Biochemist: The target is a GreA/GreB family elongation factor from Oligoflexus: MKTVTQFQDIKTEQRIEMITDQDLKRVLSFLRGDCRDISIVEMWEEKIEKAEIIMQDEAPPDLVTMNSIIRCGDSNFTLVFPREADIDQGRISILAPLGMALLGARVGQTISWQARDGQMRALVIDSISYQPEASGDWHL

The starting design is an 82-residue minibinder: MTYEEVRKKLSPEERILLNAILKVLDRPPPPNPEKVVRILLLVSGFSELISSYVLEVVKAHYPPEVRDEIIEGYEKRKKEQQ

A model of the two together, with the target as the first chain:
Amino acid sequence: MKTVTQFQDIKTEQRIEMITDQDLKRVLSFLRGDCRDISIVEMWEEKIEKAEIIMQDEAPPDLVTMNSIIRCGDSNFTLVFPREADIDQGRISILAPLGMALLGARVGQTISWQARDGQMRALVIDSISYQPEASGDWHL
Amino acid sequence: MTYEEVRKKLSPEERILLNAILKVLDRPPPPNPEKVVRILLLVSGFSELISSYVLEVVKAHYPPEVRDEIIEGYEKRKKEQQ
């Protein structure tokens, strides 16, 4: 009982998404110059409006950030901008629904997104095997 | 300038940034001075109009000792970037 309640309380308190100042700068610069799809801009507007801006050096090691490598079950995903996307290598664009759901999520969190067929999908983030911030790769 | 006057002059991307910044500044507890300085530096690299407006909000919302620390830290770091 208490353990289940404690897990629910923790998940509820961690529902606020976090975006680093560096990733916010990167996303907004992309939306300004490289993105022409208004619906994508509006989806990012809603996501950023709900998020807390944190400093890059304050990023907890379990936070999914740009260029993080994330393990979900037997799959690995790398969160990238569209120019670097390659689904066969697990390089997921932040413009894809899965990419938007991943950015700002934490290890242990269940994320959900609407797939291209209209169906809701979900997966659990098992670990982050590479996070630039934790590795000191500030220049990425 | 009022929020609406500023907002009308902004692109959609700039409105996203402004709204996110104002939300952070209005959260209890308000951000510490160092975090505010870093936010101002972020904004100054993106939009001069937003940075000017956010600076006015900071001057209005923080006690004199805190806002002076923020302004001094911001101006020092902005000068070092140039």

Where do they meet?

Structural biologist: All structures and outcomes here are computed predictions, not measurements. On the binder's second helix, Glu13, Ile16 and Leu17 cover a patch around target Leu28 and Leu31, while Glu14 pairs with target Arg32. Binder Val24 touches the target strand at Ile53, and Arg27, in a binder loop, pairs with target Glu52. From the third helix, Arg38 reaches target Met55 and Asp57, Leu42 meets target Lys25, and Phe46 rests on target Leu28 and Arg32.

Biochemist: What happens with arginine in place of Glu14 and histidine in place of Arg27?

Structural biologist: This candidate is expected to be a weaker binder than the start. It has no reliable placement, but both replacements remove salt bridge partners, and Arg14 would plausibly repel target Arg32.

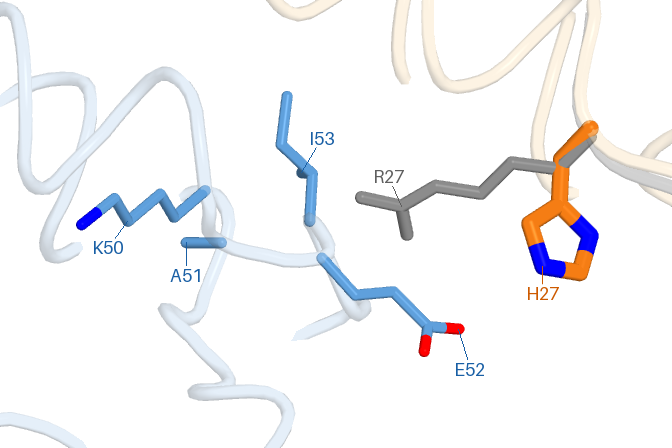
Histidine (orange) in place of Arg27 (gray), overlaid on the earlier pose beside target Lys50 through Ile53 (blue). Only one of the repeated predictions is pictured each time, with dashes for its possible hydrogen bonds; the text counts only contacts that most of the models share.

Biochemist: And serine in place of Glu14, with arginine in place of Leu17?

Structural biologist: Weaker binding is predicted, so the start remains the current lead. The pose is uncertain. Serine cannot supply the charge that paired with target Arg32, and arginine probably suits the greasy target Leu28 poorly.

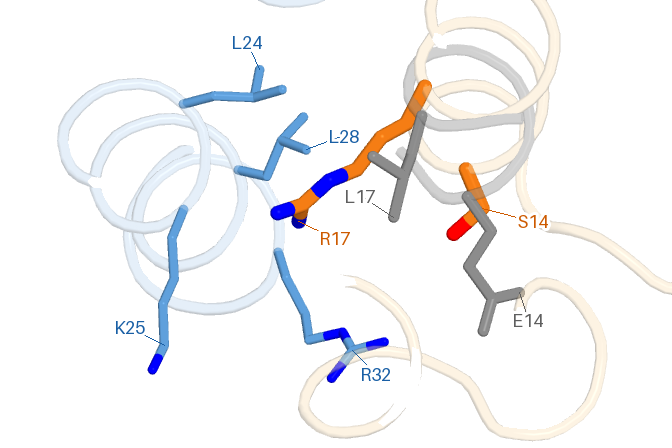
Arginine in place of Leu17 and serine in place of Glu14, overlaid on the earlier pose near target Leu28 and Arg32.

Biochemist: What about phenylalanine in place of Ala20, and tyrosine in place of both Arg38 and Phe46?

Structural biologist: It is expected to bind about as well, and the current lead stays. Phe20 reaches target Leu24, Ile48 and Ile53, a surface alanine hardly grazes. Tyr38 keeps target Met55 but trades the Asp57 salt bridge for a hydrogen bond to target Asp21, while Tyr46 packs as before. Gains and losses may cancel.

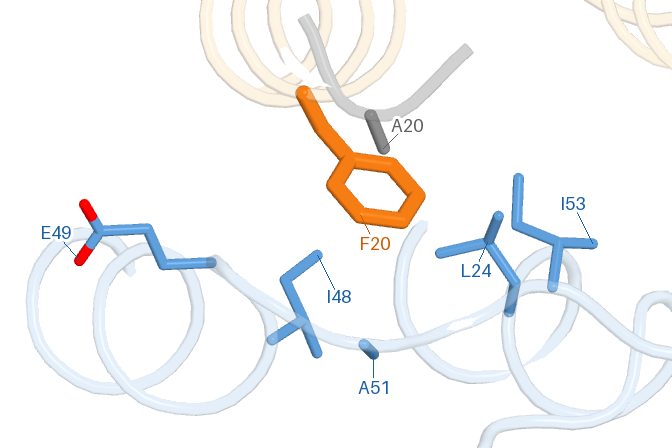
Phenylalanine in place of Ala20, with target Leu24, Ile48 and Ile53.

Biochemist: How does glutamate in place of Gly45 fare?

Structural biologist: It is expected to be a stronger binder and becomes the current lead. Glycine makes no lasting contact from this third-helix position, whereas glutamate forms a salt bridge with target Lys25, the likely source of the gain. Binder Lys35 also picks up target Met55.

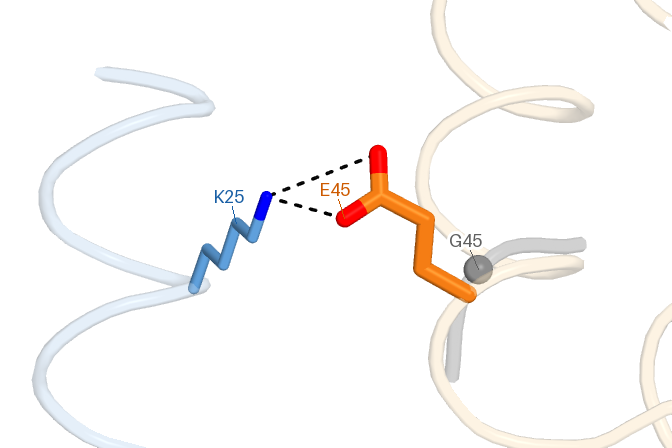
Glutamate in place of Gly45, with target Lys25.

Biochemist: What does tyrosine in place of Arg38 do alone?

Structural biologist: The prediction is a weaker binder, without a dependable pose. Losing the charge pair with target Asp57 may be responsible. The earlier candidate tolerates Tyr38, perhaps because its other replacements compensate.

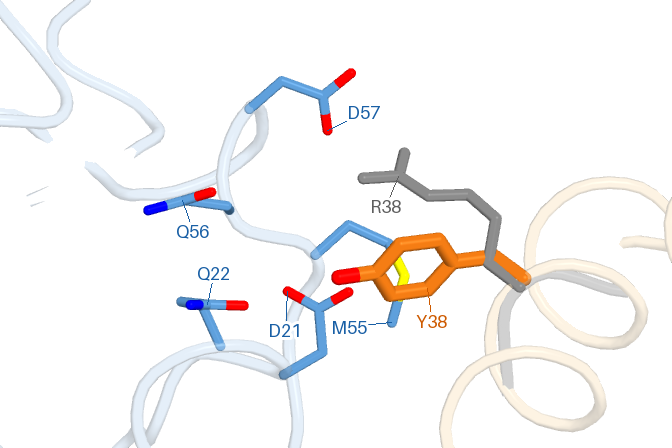
Tyrosine in place of Arg38, overlaid on the earlier pose near target Asp21, Met55 and Asp57.

Biochemist: And asparagine in place of Arg38, with tyrosine in place of Phe46?

Structural biologist: That is expected to be a far weaker binder, and its placement is unresolved. Short, neutral asparagine probably cannot reproduce arginine's contacts with target Met55 and Asp57. Tyr46 might also disturb packing around target Leu28, though the effects cannot be separated.

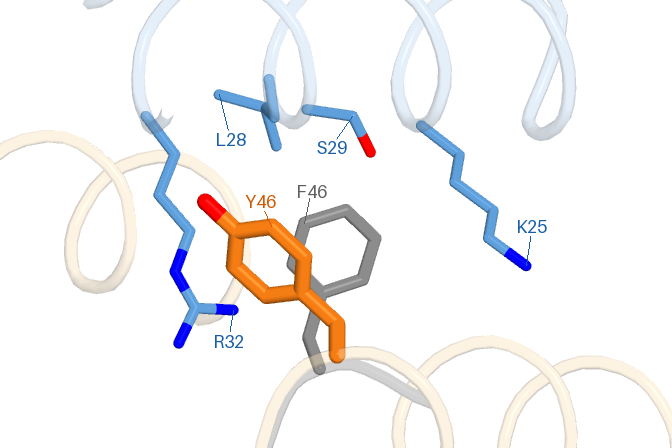
Tyrosine in place of Phe46, with target Lys25, Leu28, Ser29 and Arg32.

Biochemist: Take methionine in place of Leu17, glutamate in place of Lys23 and phenylalanine in place of Leu42.

Structural biologist: Stronger binding is predicted, and all three enter the current lead. Met17 keeps target Leu28 and adds Leu24, while Phe42 stays on target Asp21 and shifts from Lys25 to Ile53. Glu23 gives up a hydrogen bond to the target Glu49 backbone and lies against target Lys50. Broader hydrophobic coverage may help, but no single replacement can take the credit.

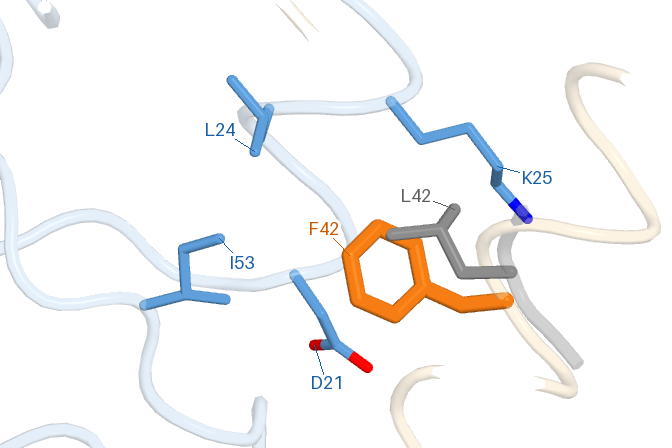
Phenylalanine in place of Leu42, with target Asp21, Leu24, Lys25 and Ile53.

Biochemist: What about glutamate in place of Val24?

Structural biologist: This is expected to be a far stronger binder, and it takes over as the current lead. Glutamate retains valine's packing against target Ile53 and adds a hydrogen bond to its backbone, which valine's side chain cannot do. That plausibly anchors the second helix to the strand. Binder Phe42 also gains target Leu24.

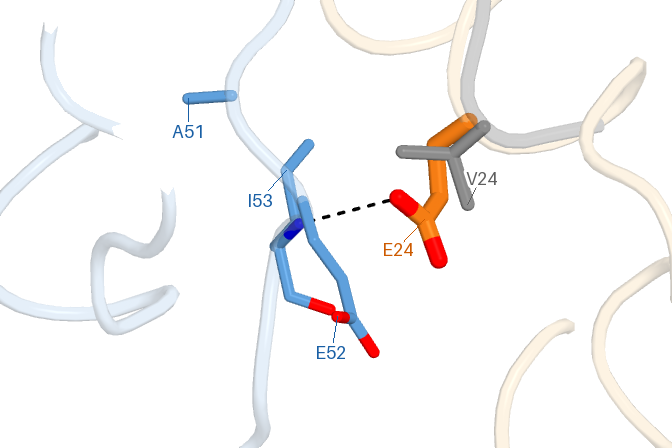
Glutamate in place of Val24, with target Ala51, Glu52 and Ile53.

Biochemist: Suppose the binder has alanine in place of Arg38 and arginine in place of Glu45.

Structural biologist: A much weaker binder is predicted, with no trustworthy pose. Neither new residue can keep the old salt bridges to target Asp57 and Lys25, and Arg45 would probably face a like charge.

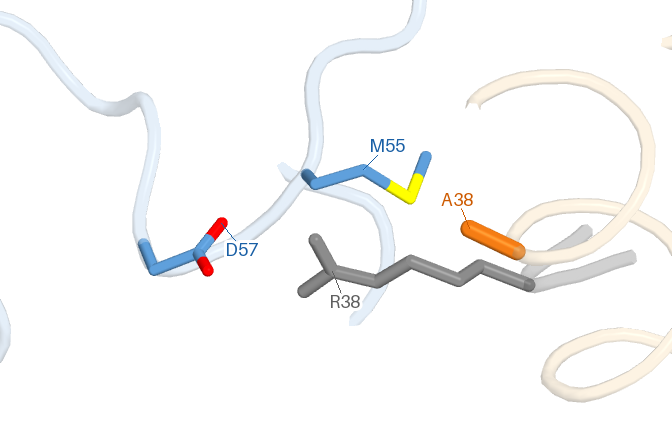
Alanine in place of Arg38, with target Met55 and Asp57.

Biochemist: And tryptophan in place of Ala20, with tyrosine in place of Phe42?

Structural biologist: This too is expected to bind far more weakly. With no settled pose, crowding is only a guess: both positions face target Leu24 and Ile53, where tryptophan's bulk and an added hydroxyl may not fit.

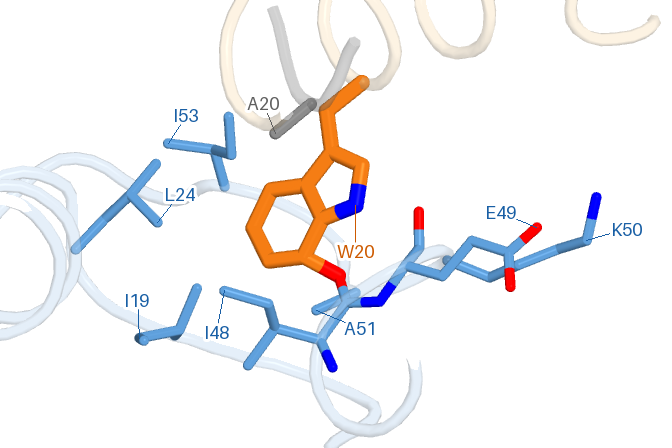
Tryptophan in place of Ala20, with target Leu24, Ile48 and Ile53.

Biochemist: What follows from proline in place of Ile16 and asparagine in place of Phe42?

Structural biologist: Predicted binding is far weaker. Asn42 hydrogen bonds to target Lys25 and the Asp21 backbone, but loses the ring's hydrophobic contacts with target Leu24 and Ile53. Pro16 keeps isoleucine's partners, although proline within a helix may strain it.

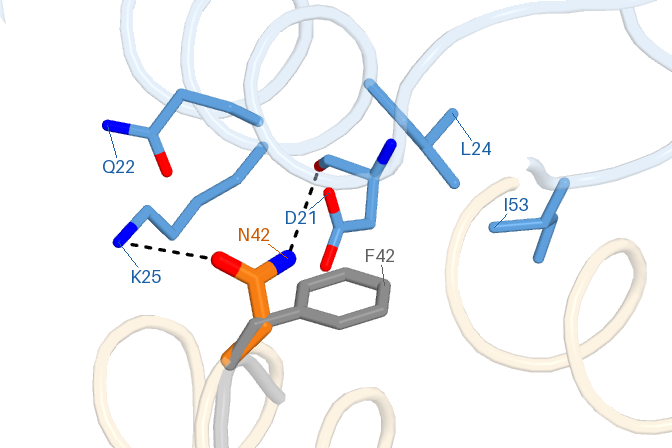
Asparagine in place of Phe42, with target Asp21, Leu24, Lys25 and Ile53.

Biochemist: How about alanine in place of Ser11?

Structural biologist: It is expected to be a weaker binder. This loop serine only brushes target Arg32, alanine makes no stable contact, and binder Glu13 loses target Val41. Those small changes do not clearly explain the result.

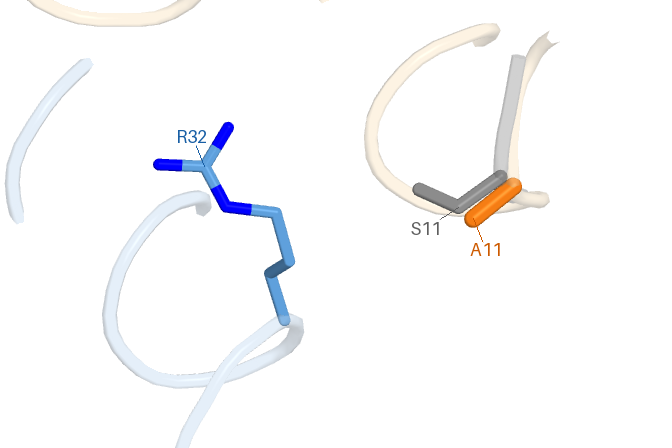
Alanine in place of Ser11, with target Arg32.

Biochemist: And alanine in place of Ile16?

Structural biologist: Again the candidate is predicted to be weaker than the current lead. Alanine still touches target Leu28 and Glu45 but falls short of target Ile48, probably leaving that hydrophobic patch underfilled.

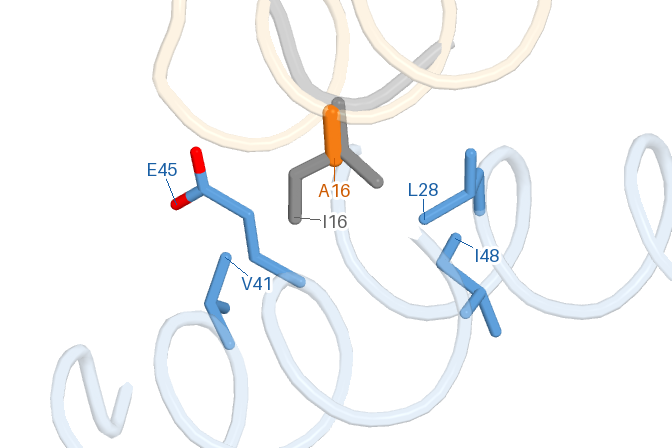
Alanine in place of Ile16, with target Leu28, Glu45 and Ile48.

Biochemist: What of proline in place of Glu13, with lysine in place of Glu23?

Structural biologist: A stronger binder is expected, making this the current lead. Pro13 keeps the contacts with target Leu31, Arg32 and Val41. Its nonpolar ring may suit them, and proline is often comfortable in a helix's first turn. Restored Lys23 exchanges the salt bridge that Glu23 by now makes with target Lys50 for the original bond to the target Glu49 backbone. Either replacement could be responsible.

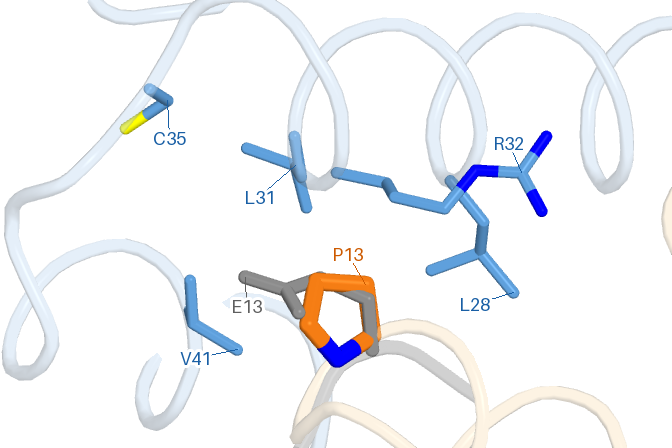
Proline in place of Glu13, with target Leu31, Arg32 and Val41.

Biochemist: Consider methionine in place of Arg27, alanine in place of Ile39 and proline in place of Phe42.

Structural biologist: It is expected to be a far weaker binder and cannot be placed reliably. Pro42 removes the aromatic ring and may kink the third helix. Met27 drops a positive charge beside target Glu52. Ile39 scarcely meets target Met55, so its part is unclear.

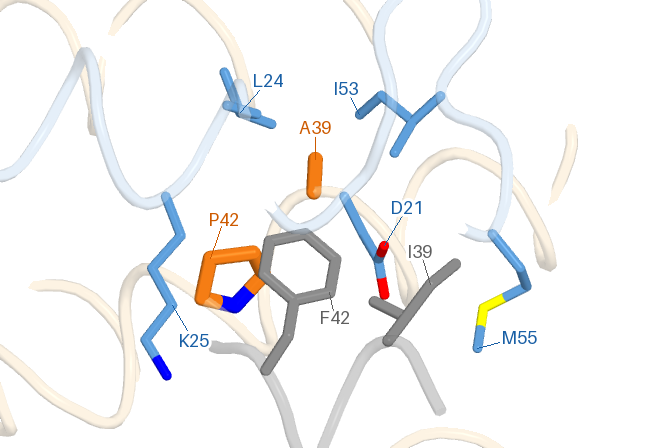
Proline in place of Phe42 and alanine in place of Ile39, with target Leu24, Ile53 and Met55.

Biochemist: And methionine in place of Ile16, with histidine in place of Arg38?

Structural biologist: Weaker binding is predicted. Met16 keeps isoleucine's contacts and adds target Trp44. His38 retains target Met55 and hydrogen bonds to target Asp21, but the Asp57 salt bridge disappears, and binder Lys35 leaves target Met55. Those losses may outweigh the added contacts.

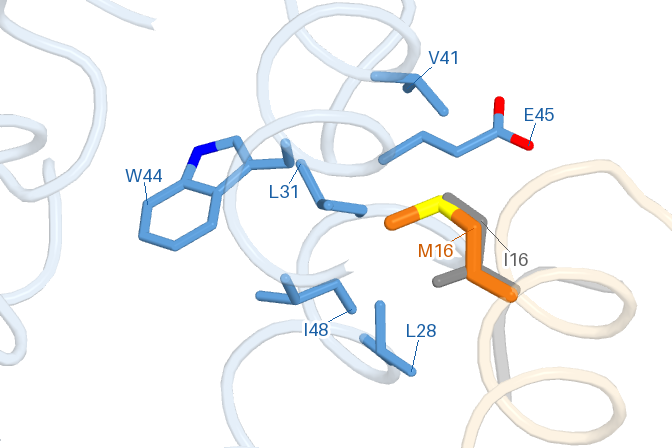
Methionine in place of Ile16, with target Leu28, Trp44, Glu45 and Ile48.

Biochemist: Which design comes out best overall?

Structural biologist: The one carrying Pro13, Met17, Glu24, Phe42 and Glu45, with Lys23 restored. It is expected to be a far stronger binder than the start, and its interface is modelled with confidence.

Its sequence is: MTYEEVRKKLSPPERIMLNAILKELDRPPPPNPEKVVRILLFVSEFSELISSYVLEVVKAHYPPEVRDEIIEGYEKRKKEQQ

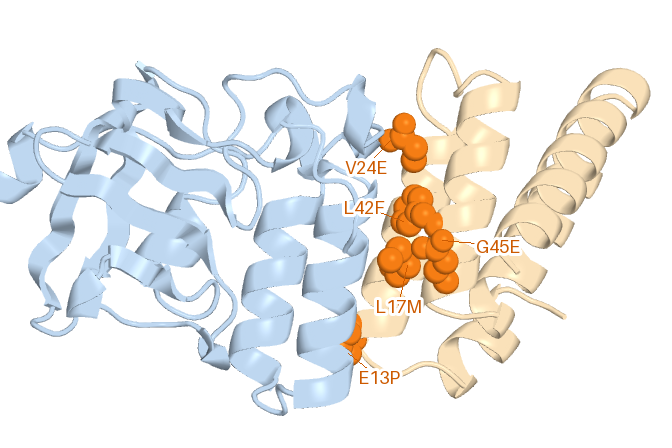
The final complex, with the target pale blue, the binder pale orange and side chains that differ from the start as orange spheres.

Biochemist: So what does this target want from a binder?

Structural biologist: The predictions favor a hydrophobic center: binder Pro13, Ile16, Met17, Phe42 and Phe46 covering target Leu24, Leu28, Leu31, Ile48 and Ile53, though Pro13, Met17 and Phe42 each arrive alongside other replacements. Around it they favor matched charges, with binder Glu14 facing target Arg32, binder Arg38 facing target Asp57, and binder Glu45 facing target Lys25. They also favor side chains that bond to the target backbone, above all Glu24, which brings the largest predicted gain despite lying near the like charge of target Glu52.

They argue against shrinking binder Ile16 or swapping Ser11 for alanine, and no candidate that replaces Glu14 or Arg38 improves. Combinations that reverse the paired charges, put tryptophan at position 20, or put a polar residue or proline at position 42 are also disfavored.